# Side-chain substitutions in a nanobody against Darcynin 1

A tyrosine on a helix of Darcynin 1 marked the site considered here. In the starting model, all three of a nanobody's binding loops (CDR1, CDR2 and CDR3) met this residue, while also reaching nearby charged residues and a largely nonpolar patch formed by helix and strands.

Target sequence: MYMVMLGYSISPQWLALPRTERQRLKAAHLAPLIEKYADRVRARFFDAEAFYTRFSDFALFETDDLTAYYHLVEELRDTPLVGQGYLTFKDVVLGIEDGHEHFERTLAA

Starting nanobody sequence: QLQLVESGGGLVQAGGSMRLSCAASRNISNLAVGWHRQAPGKQRELVAKILIDRIVYADSVKGRFTISRDNTKNTVYLQMNSLKVEDTAVYYCAARGPFTVDPYWGQGTQVTVSS

In silico complex, binder last:
């Protein structure tokens, strides 16, 4: 079981959008990707601003299929959410239940 | 670290064809590898990207450009057909792993399409 933490920042341009437009953009670009990969990747989203300064928010991706995670994230990068600068990725951390050895194999490939 | 070296650029007449190569210093079969271009005075833009078995093209090049990969040579290719003057740019190869924020970039290769 892998856990990937993706830290990201939300832009002032995103925060200035009306709530209905933010909901529309998430429904158009984020929700379909989460659903497309839901059988292989479980995504959860968290506020970090009160407890951390390197990024305002983070997502946790739980999966046994890192290729599915990678496809999901690369498709997300291709959406207007990332491409228009509403979200900026800041940090990526891989964790695994069985420790460091599995992570090193993933990097060496 | 990963090094990327582009080659195959040069001068070509409109309507012509050209093939770019991006040679990697190590195995890139599990990386997102793509071509970007930057015309004078413009922002760098994605042209084509390959991720394992998935390919994305910019609308402006669909049907004319083909990205492919030879994993035995650690090389990604961009076949450019029906070239237009508007395709003139420096073409950069970029590769990104699943756990990196920033891509690795090559130095670029100039493609010039004359009318």
């Amino acid at each position: 079981m892998y856990m990937v933490m993706l830290g990201y920042s939300i832009s002032p341009q995103w925060l200035a959008l009306p709530r209905t437009e933010r909901q529309r953009l998430k429904a158009a670009h984020l929700a379909p990707l989460i659903e497309k990969y839901a059988d292989r990747v479980r995504a959860r989203f968290f506020d970090a601003e009160a407890f951390y300064t390197r990024f305002s928010d983070f997502a946790l991706f739980e999966t046994d299929d890192l290729t599915a995670y990678y496809h999901l994230v690369e498709e997300l990068r291709d959406t207007p959410l990332v491409g228009q600068g509403y979200l900026t990725f800041k940090d990526v951390v891989l964790g695994i239940e069985d420790g460091h050895e599995h992570f090193e194999r993933t990097l060496a490939a | 670290q990963l090094q990327l070296v582009e080659s195959g650029g040069g001068l070509v007449q409109a309507g012509g064809s050209m093939r770019l190569s991006c040679a990697a210093s190590r195995n890139i079969s599990n990386l997102a590898v793509g071509w970007h271009r930057q015309a004078p005075g413009k922002q760098r833009e994605l042209v084509a990207k390959i991720l394992i078995d998935r390919i994305v093209y910019a609308d402006s090049v669909k049907g004319r450009f083909t990205i492919s990969r030879d994993n035995t040579k650690n090389t990604v290719y961009l076949q450019m057909n029906s070239l237009k003057v508007e395709d003139t740019a420096v073409y950069y190869c970029a590769a990104r792993g699943p756990f990196t924020v920033d891509p690795y970039w090559g130095q670029g290769t100039q493609v010039t399409v004359s009318s």

All structures and outcomes were computed, and none was confirmed by experiment. Residues were numbered sequentially along each chain, without an antibody numbering scheme. Each round made one substitution in the template, the best design up to that point, and was judged against it.

## CDR3 at the nonpolar patch and the helix

Round 1 made F99N in CDR3, where Phe99 rested against target Val4, Leu66, Tyr69, Val92 and Leu94. The complex was predicted to be looser than with the template. Asn99 could not be placed reliably, but a small polar amide probably covered this patch poorly.

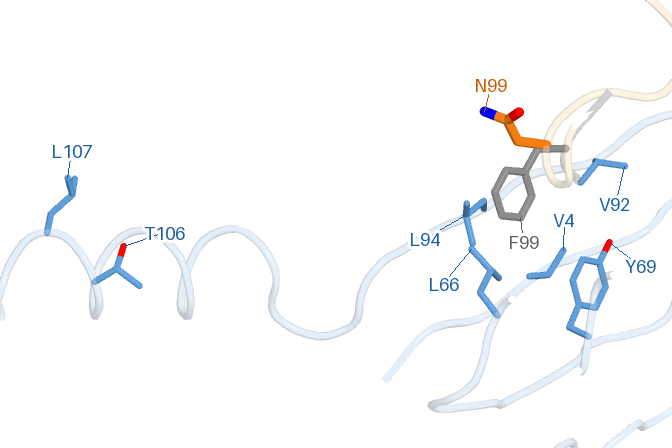
F99N, with the old side chain in gray, the new in orange, and target residues including Val4, Leu66, Tyr69, Val92 and Leu94 in blue. In every panel, a dashed line is a polar contact in that particular model; only those that persist from model to model count as bonds in the text.

Round 2 reversed a CDR3 charge with R96E. Arg96 made a backbone hydrogen bond to target Tyr70 and a salt bridge to Glu74, and lay against target Arg77 despite their like charges. The substitution produced weaker computed binding. No dependable geometry emerged, although repulsion from target Glu74 may have outweighed any attraction to Arg77.

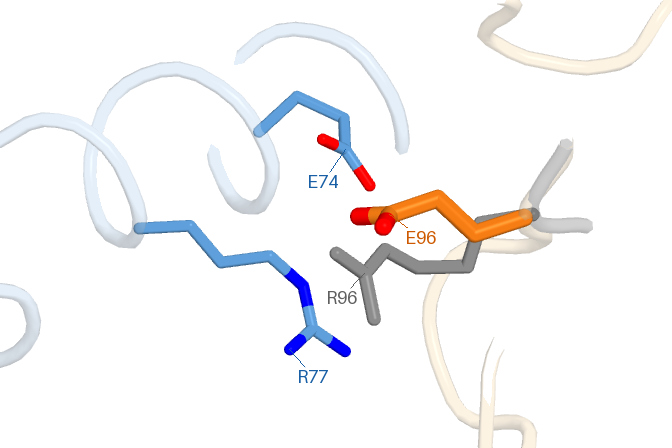
R96E laid onto the template's pose, with target Glu74 and Arg77.

In round 3, F99Y added a hydroxyl to the ring that occupied the nonpolar patch. The modelled interface was plausibly less stable, and the position of Tyr99 was uncertain. Together with F99N, this suggested that the patch tolerated polar groups poorly, even on an aromatic ring.

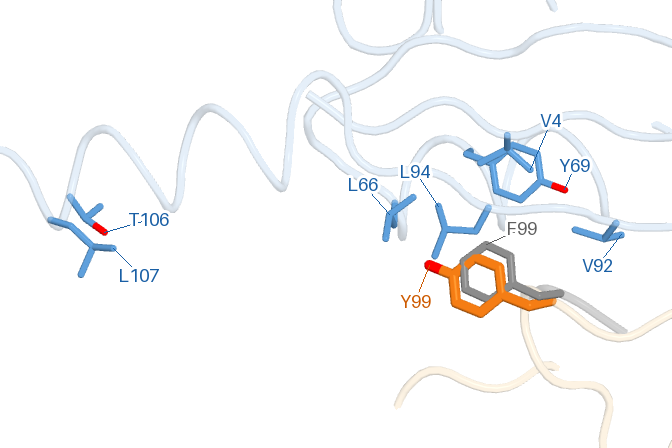
F99Y among target Val4, Leu66, Tyr69, Val92 and Leu94.

## The rim of the interface

Round 4 made D53G in CDR2, where Asp53 only grazed target His71. The substitution was predicted to be unfavorable for binding and gave no trustworthy pose. So light a contact did not explain the loss; glycine may have made the loop too flexible.

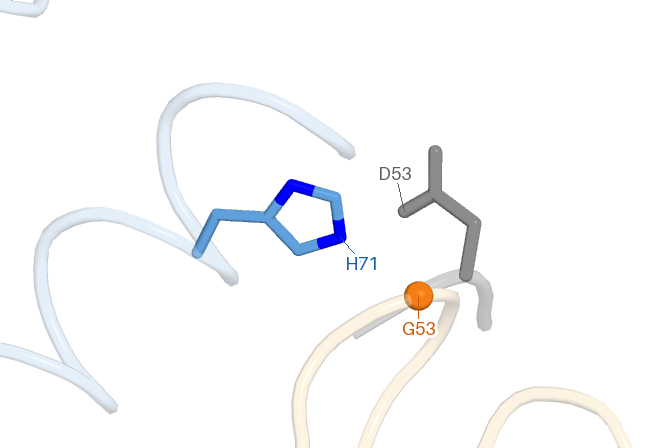
D53G beside target His71.

Round 5 made N30D in CDR1, where Asn30 brushed target Tyr70. This improved predicted binding, and the variant became the template. Asp30 touched Tyr70 just as lightly, and binder Phe99 lost its contact with target Val4, so the contacts did not account for the gain. A longer-range effect of the negative charge was one possibility.

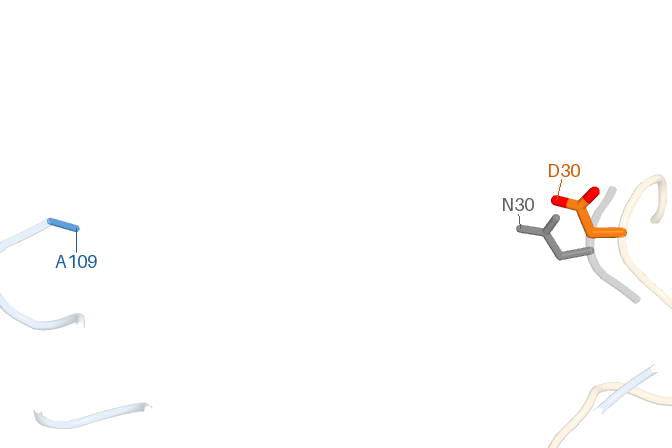
N30D with target Ala109.

In round 6, L31P replaced the next CDR1 residue, Leu31, also in marginal contact with target Tyr70. The prediction was far worse, and the variant had no well-defined placement. Proline restricts the backbone and lacks an amide hydrogen, so it may have distorted the loop next to binder Ala32.

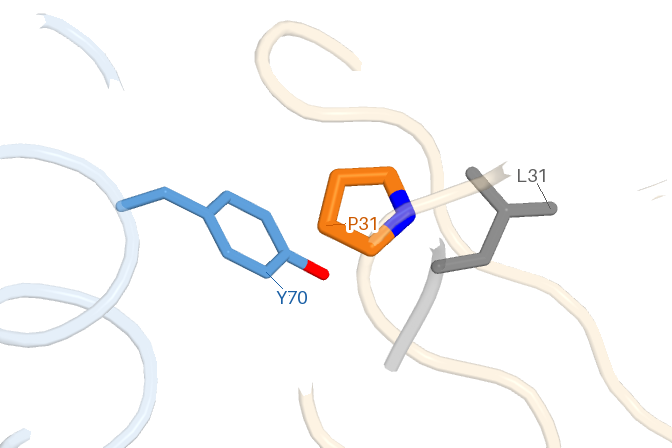
L31P beside target Tyr70.

## Contacts with the strand and the helix face

Round 7 made V101I in CDR3. In the template, Val101 lay against the target's strand residues Phe89, Lys90 and Asp91 and made a backbone hydrogen bond to Arg77. The resulting complex was expected to be far looser. The contacts of Ile101 were unresolved, but so large a penalty for an extra methylene group suggested little spare room.

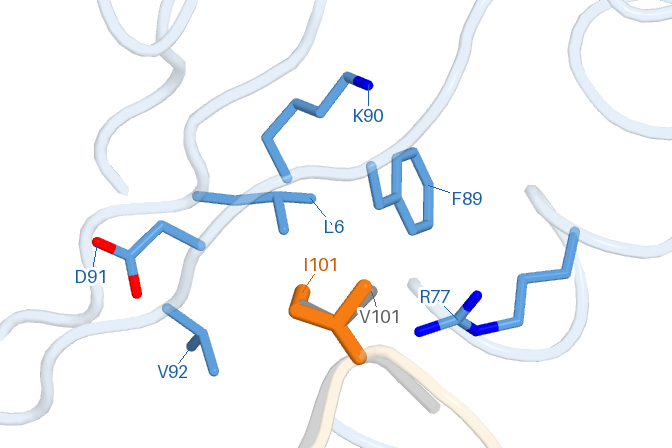
V101I with target Arg77, Phe89, Lys90 and Asp91.

Round 8 made A32S in CDR1, where Ala32 sat against target Tyr70 and Glu74 and formed a backbone hydrogen bond to Tyr70. The result was much weaker predicted binding. Ser32 could not be located with confidence; its hydroxyl may have been crowded, or buried without a partner.

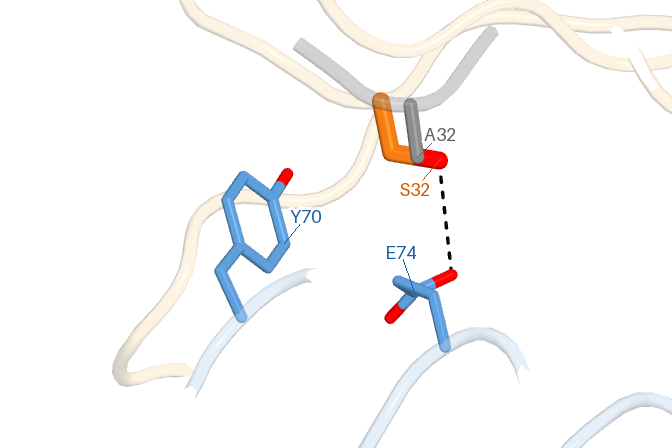
A32S beside target Tyr70 and Glu74.

In round 9, I52G removed a CDR2 side chain that leaned on target His71. The computed interface was plausibly more stable, and I52G joined N30D in the template. Gly52 kept no persistent target contact, so no new interaction explained the improvement. Removing a branched side chain may have relieved crowding or let the loop settle more comfortably.

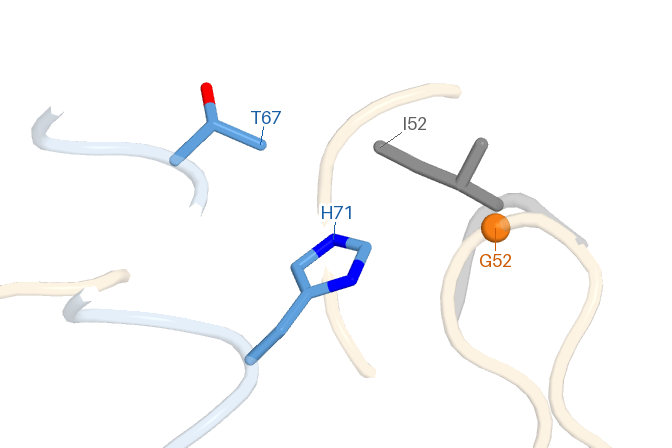
I52G with target Thr67 and His71.

Round 10 made L51I in CDR2, where Leu51 nestled against target Tyr70, His71 and Glu74. The substitution was roughly neutral for predicted binding, and the template kept leucine. Ile51 met the same residues, while binder Val56 gained a contact with target Asp78. Either isomer apparently supplied suitable nonpolar bulk.

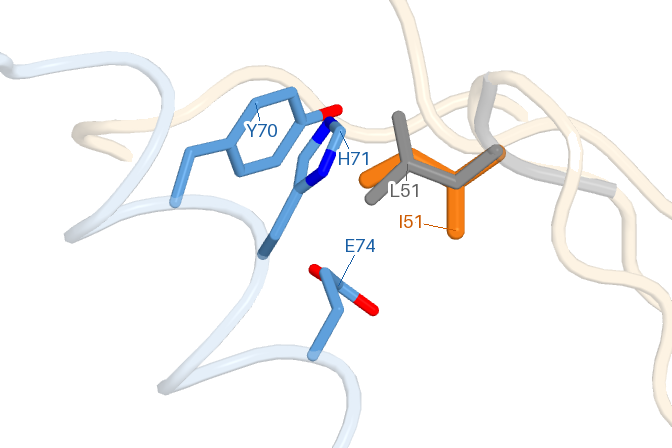
L51I against target Tyr70, His71 and Glu74.

Round 11, L51K, put a charge where the same leucine met the helix. This greatly weakened modelled binding and left no reliable pose. Given the tolerance of isoleucine, the likely cost was partial burial of lysine's charge, which nearby target Glu74 seemingly could not repay.

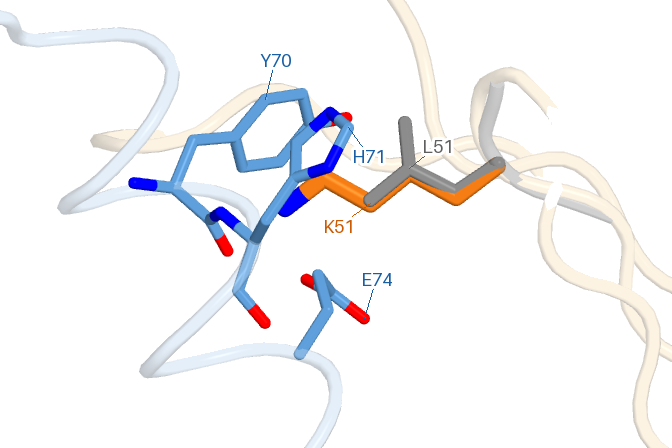
L51K laid onto the template's pose, with target Tyr70, His71 and Glu74.

Round 12 made A32D in CDR1. Ala32 still had its backbone hydrogen bond to target Tyr70 and its contact with Glu74. The computed outcome was far worse, with no credible placement for Asp32. As with serine, added bulk and polarity probably fitted badly, perhaps compounded here by repulsion from Glu74.

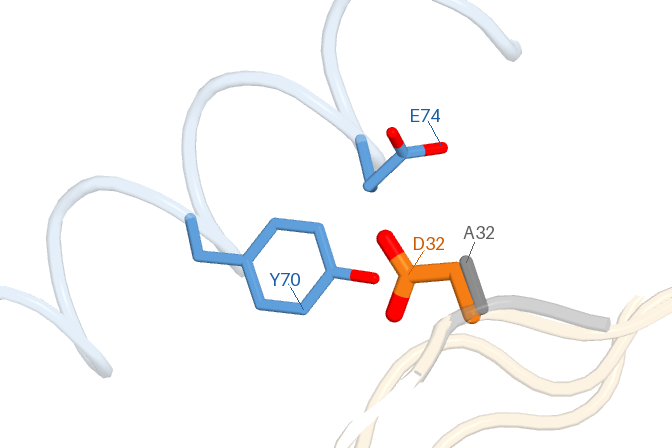
A32D laid onto the template's pose, with target Tyr70 and Glu74.

In round 13, R96L replaced the CDR3 arginine that paired with target Glu74 and contacted Tyr70 and Arg77. The complex was predicted to be looser than with the template. Leu96 retained the backbone hydrogen bond to Tyr70 and the packing against Arg77, but the salt bridge disappeared, as did the close approach of like charges. With R96E, this implied that the salt bridge was worth more than the repulsion cost.

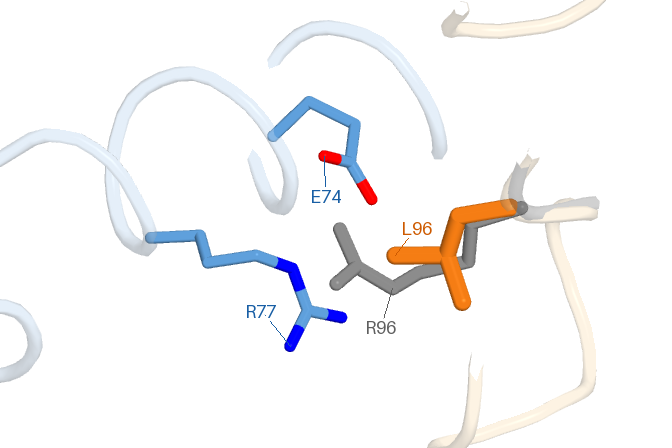
R96L with target Glu74 and Arg77.

## Loop positions at the edge of target Tyr70

Round 14 made D30R, reversing the charge of the CDR1 aspartate that skimmed target Tyr70. It produced weaker predicted binding. Arg30 made the same faint contact, so packing offered no explanation, although the result fitted a preference for negative charge here.

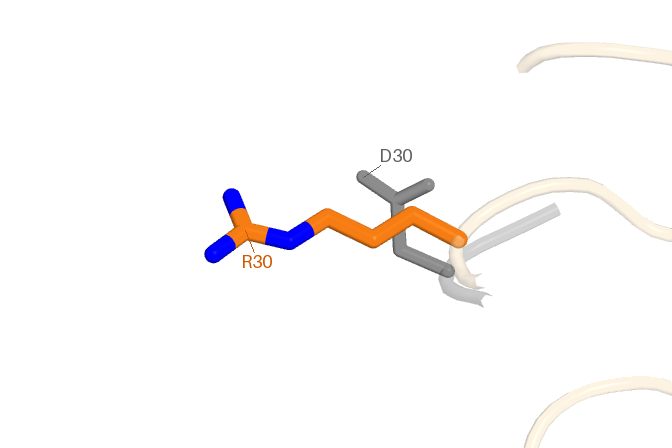
D30R, with no target residue near enough to be drawn.

Round 15 made G97I in CDR3, where Gly97 scarcely reached target Tyr70. The modelled interface was plausibly more stable, and G97I entered the template. Ile97 itself still only grazed Tyr70, but binder Phe99 regained its contact with target Val4. The branched residue may have stiffened CDR3 and helped seat the phenylalanine.

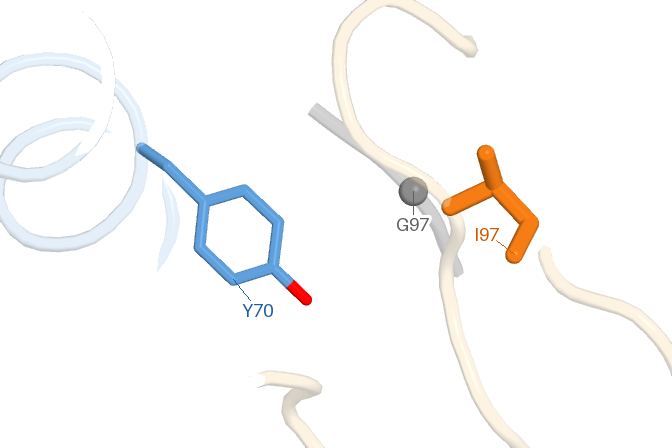
G97I beside target Tyr70.

In round 16, D30F put an aromatic ring in place of CDR1 Asp30, still in light contact with target Tyr70. The substitution was computed to be unfavorable for binding, and the template kept aspartate. Phe30 engaged Tyr70 no more fully, leaving the cause uncertain. Aspartate had outranked asparagine, arginine and phenylalanine, possibly through electrostatics or an effect on loop shape.

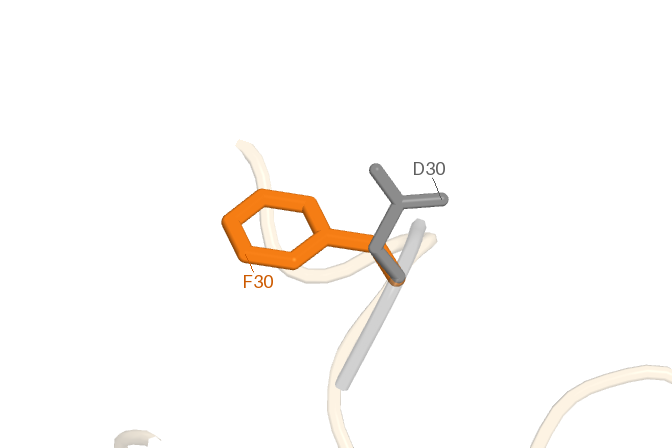
D30F, with no target residue near enough to be drawn.

## The interface as a whole

The best design carried N30D+I52G+G97I. It ranked far above the starting nanobody in predicted binding, and its interface was modelled with moderate confidence.

Final nanobody sequence: QLQLVESGGGLVQAGGSMRLSCAASRNISDLAVGWHRQAPGKQRELVAKILGDRIVYADSVKGRFTISRDNTKNTVYLQMNSLKVEDTAVYYCAARIPFTVDPYWGQGTQVTVSS

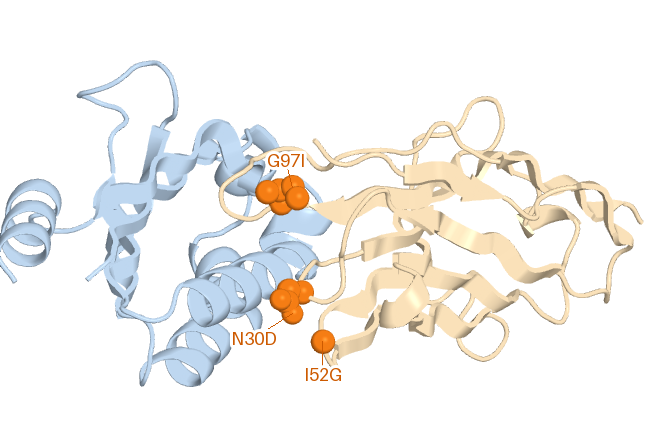
The final complex, with the target in pale blue, the binder in pale orange and the side chains changed by N30D+I52G+G97I as orange spheres.

The predictions favored a binder with closely fitted nonpolar side chains: phenylalanine at 99 for the nonpolar patch, valine at 101 against the strand, and alanine at 32 with leucine or isoleucine at 51 against the helix. They also favored arginine at 96, paired with target Glu74. In the final model, binder Lys49 formed salt bridges with target Glu74 and Asp78, and binder Arg54 with Glu75 and Asp78. Binder Pro98 rested on target Tyr70, and binder Thr100 made a backbone hydrogen bond to target Arg77. None of these last four binder positions was varied.

At the binder's rim, the predictions preferred Asp30, Gly52 and Ile97, although these made little or no direct contact. They disfavored polar groups at 32 and 99, lysine at 51, extra bulk at 101, loss of the positive charge at 96, proline at 31 and glycine at 53.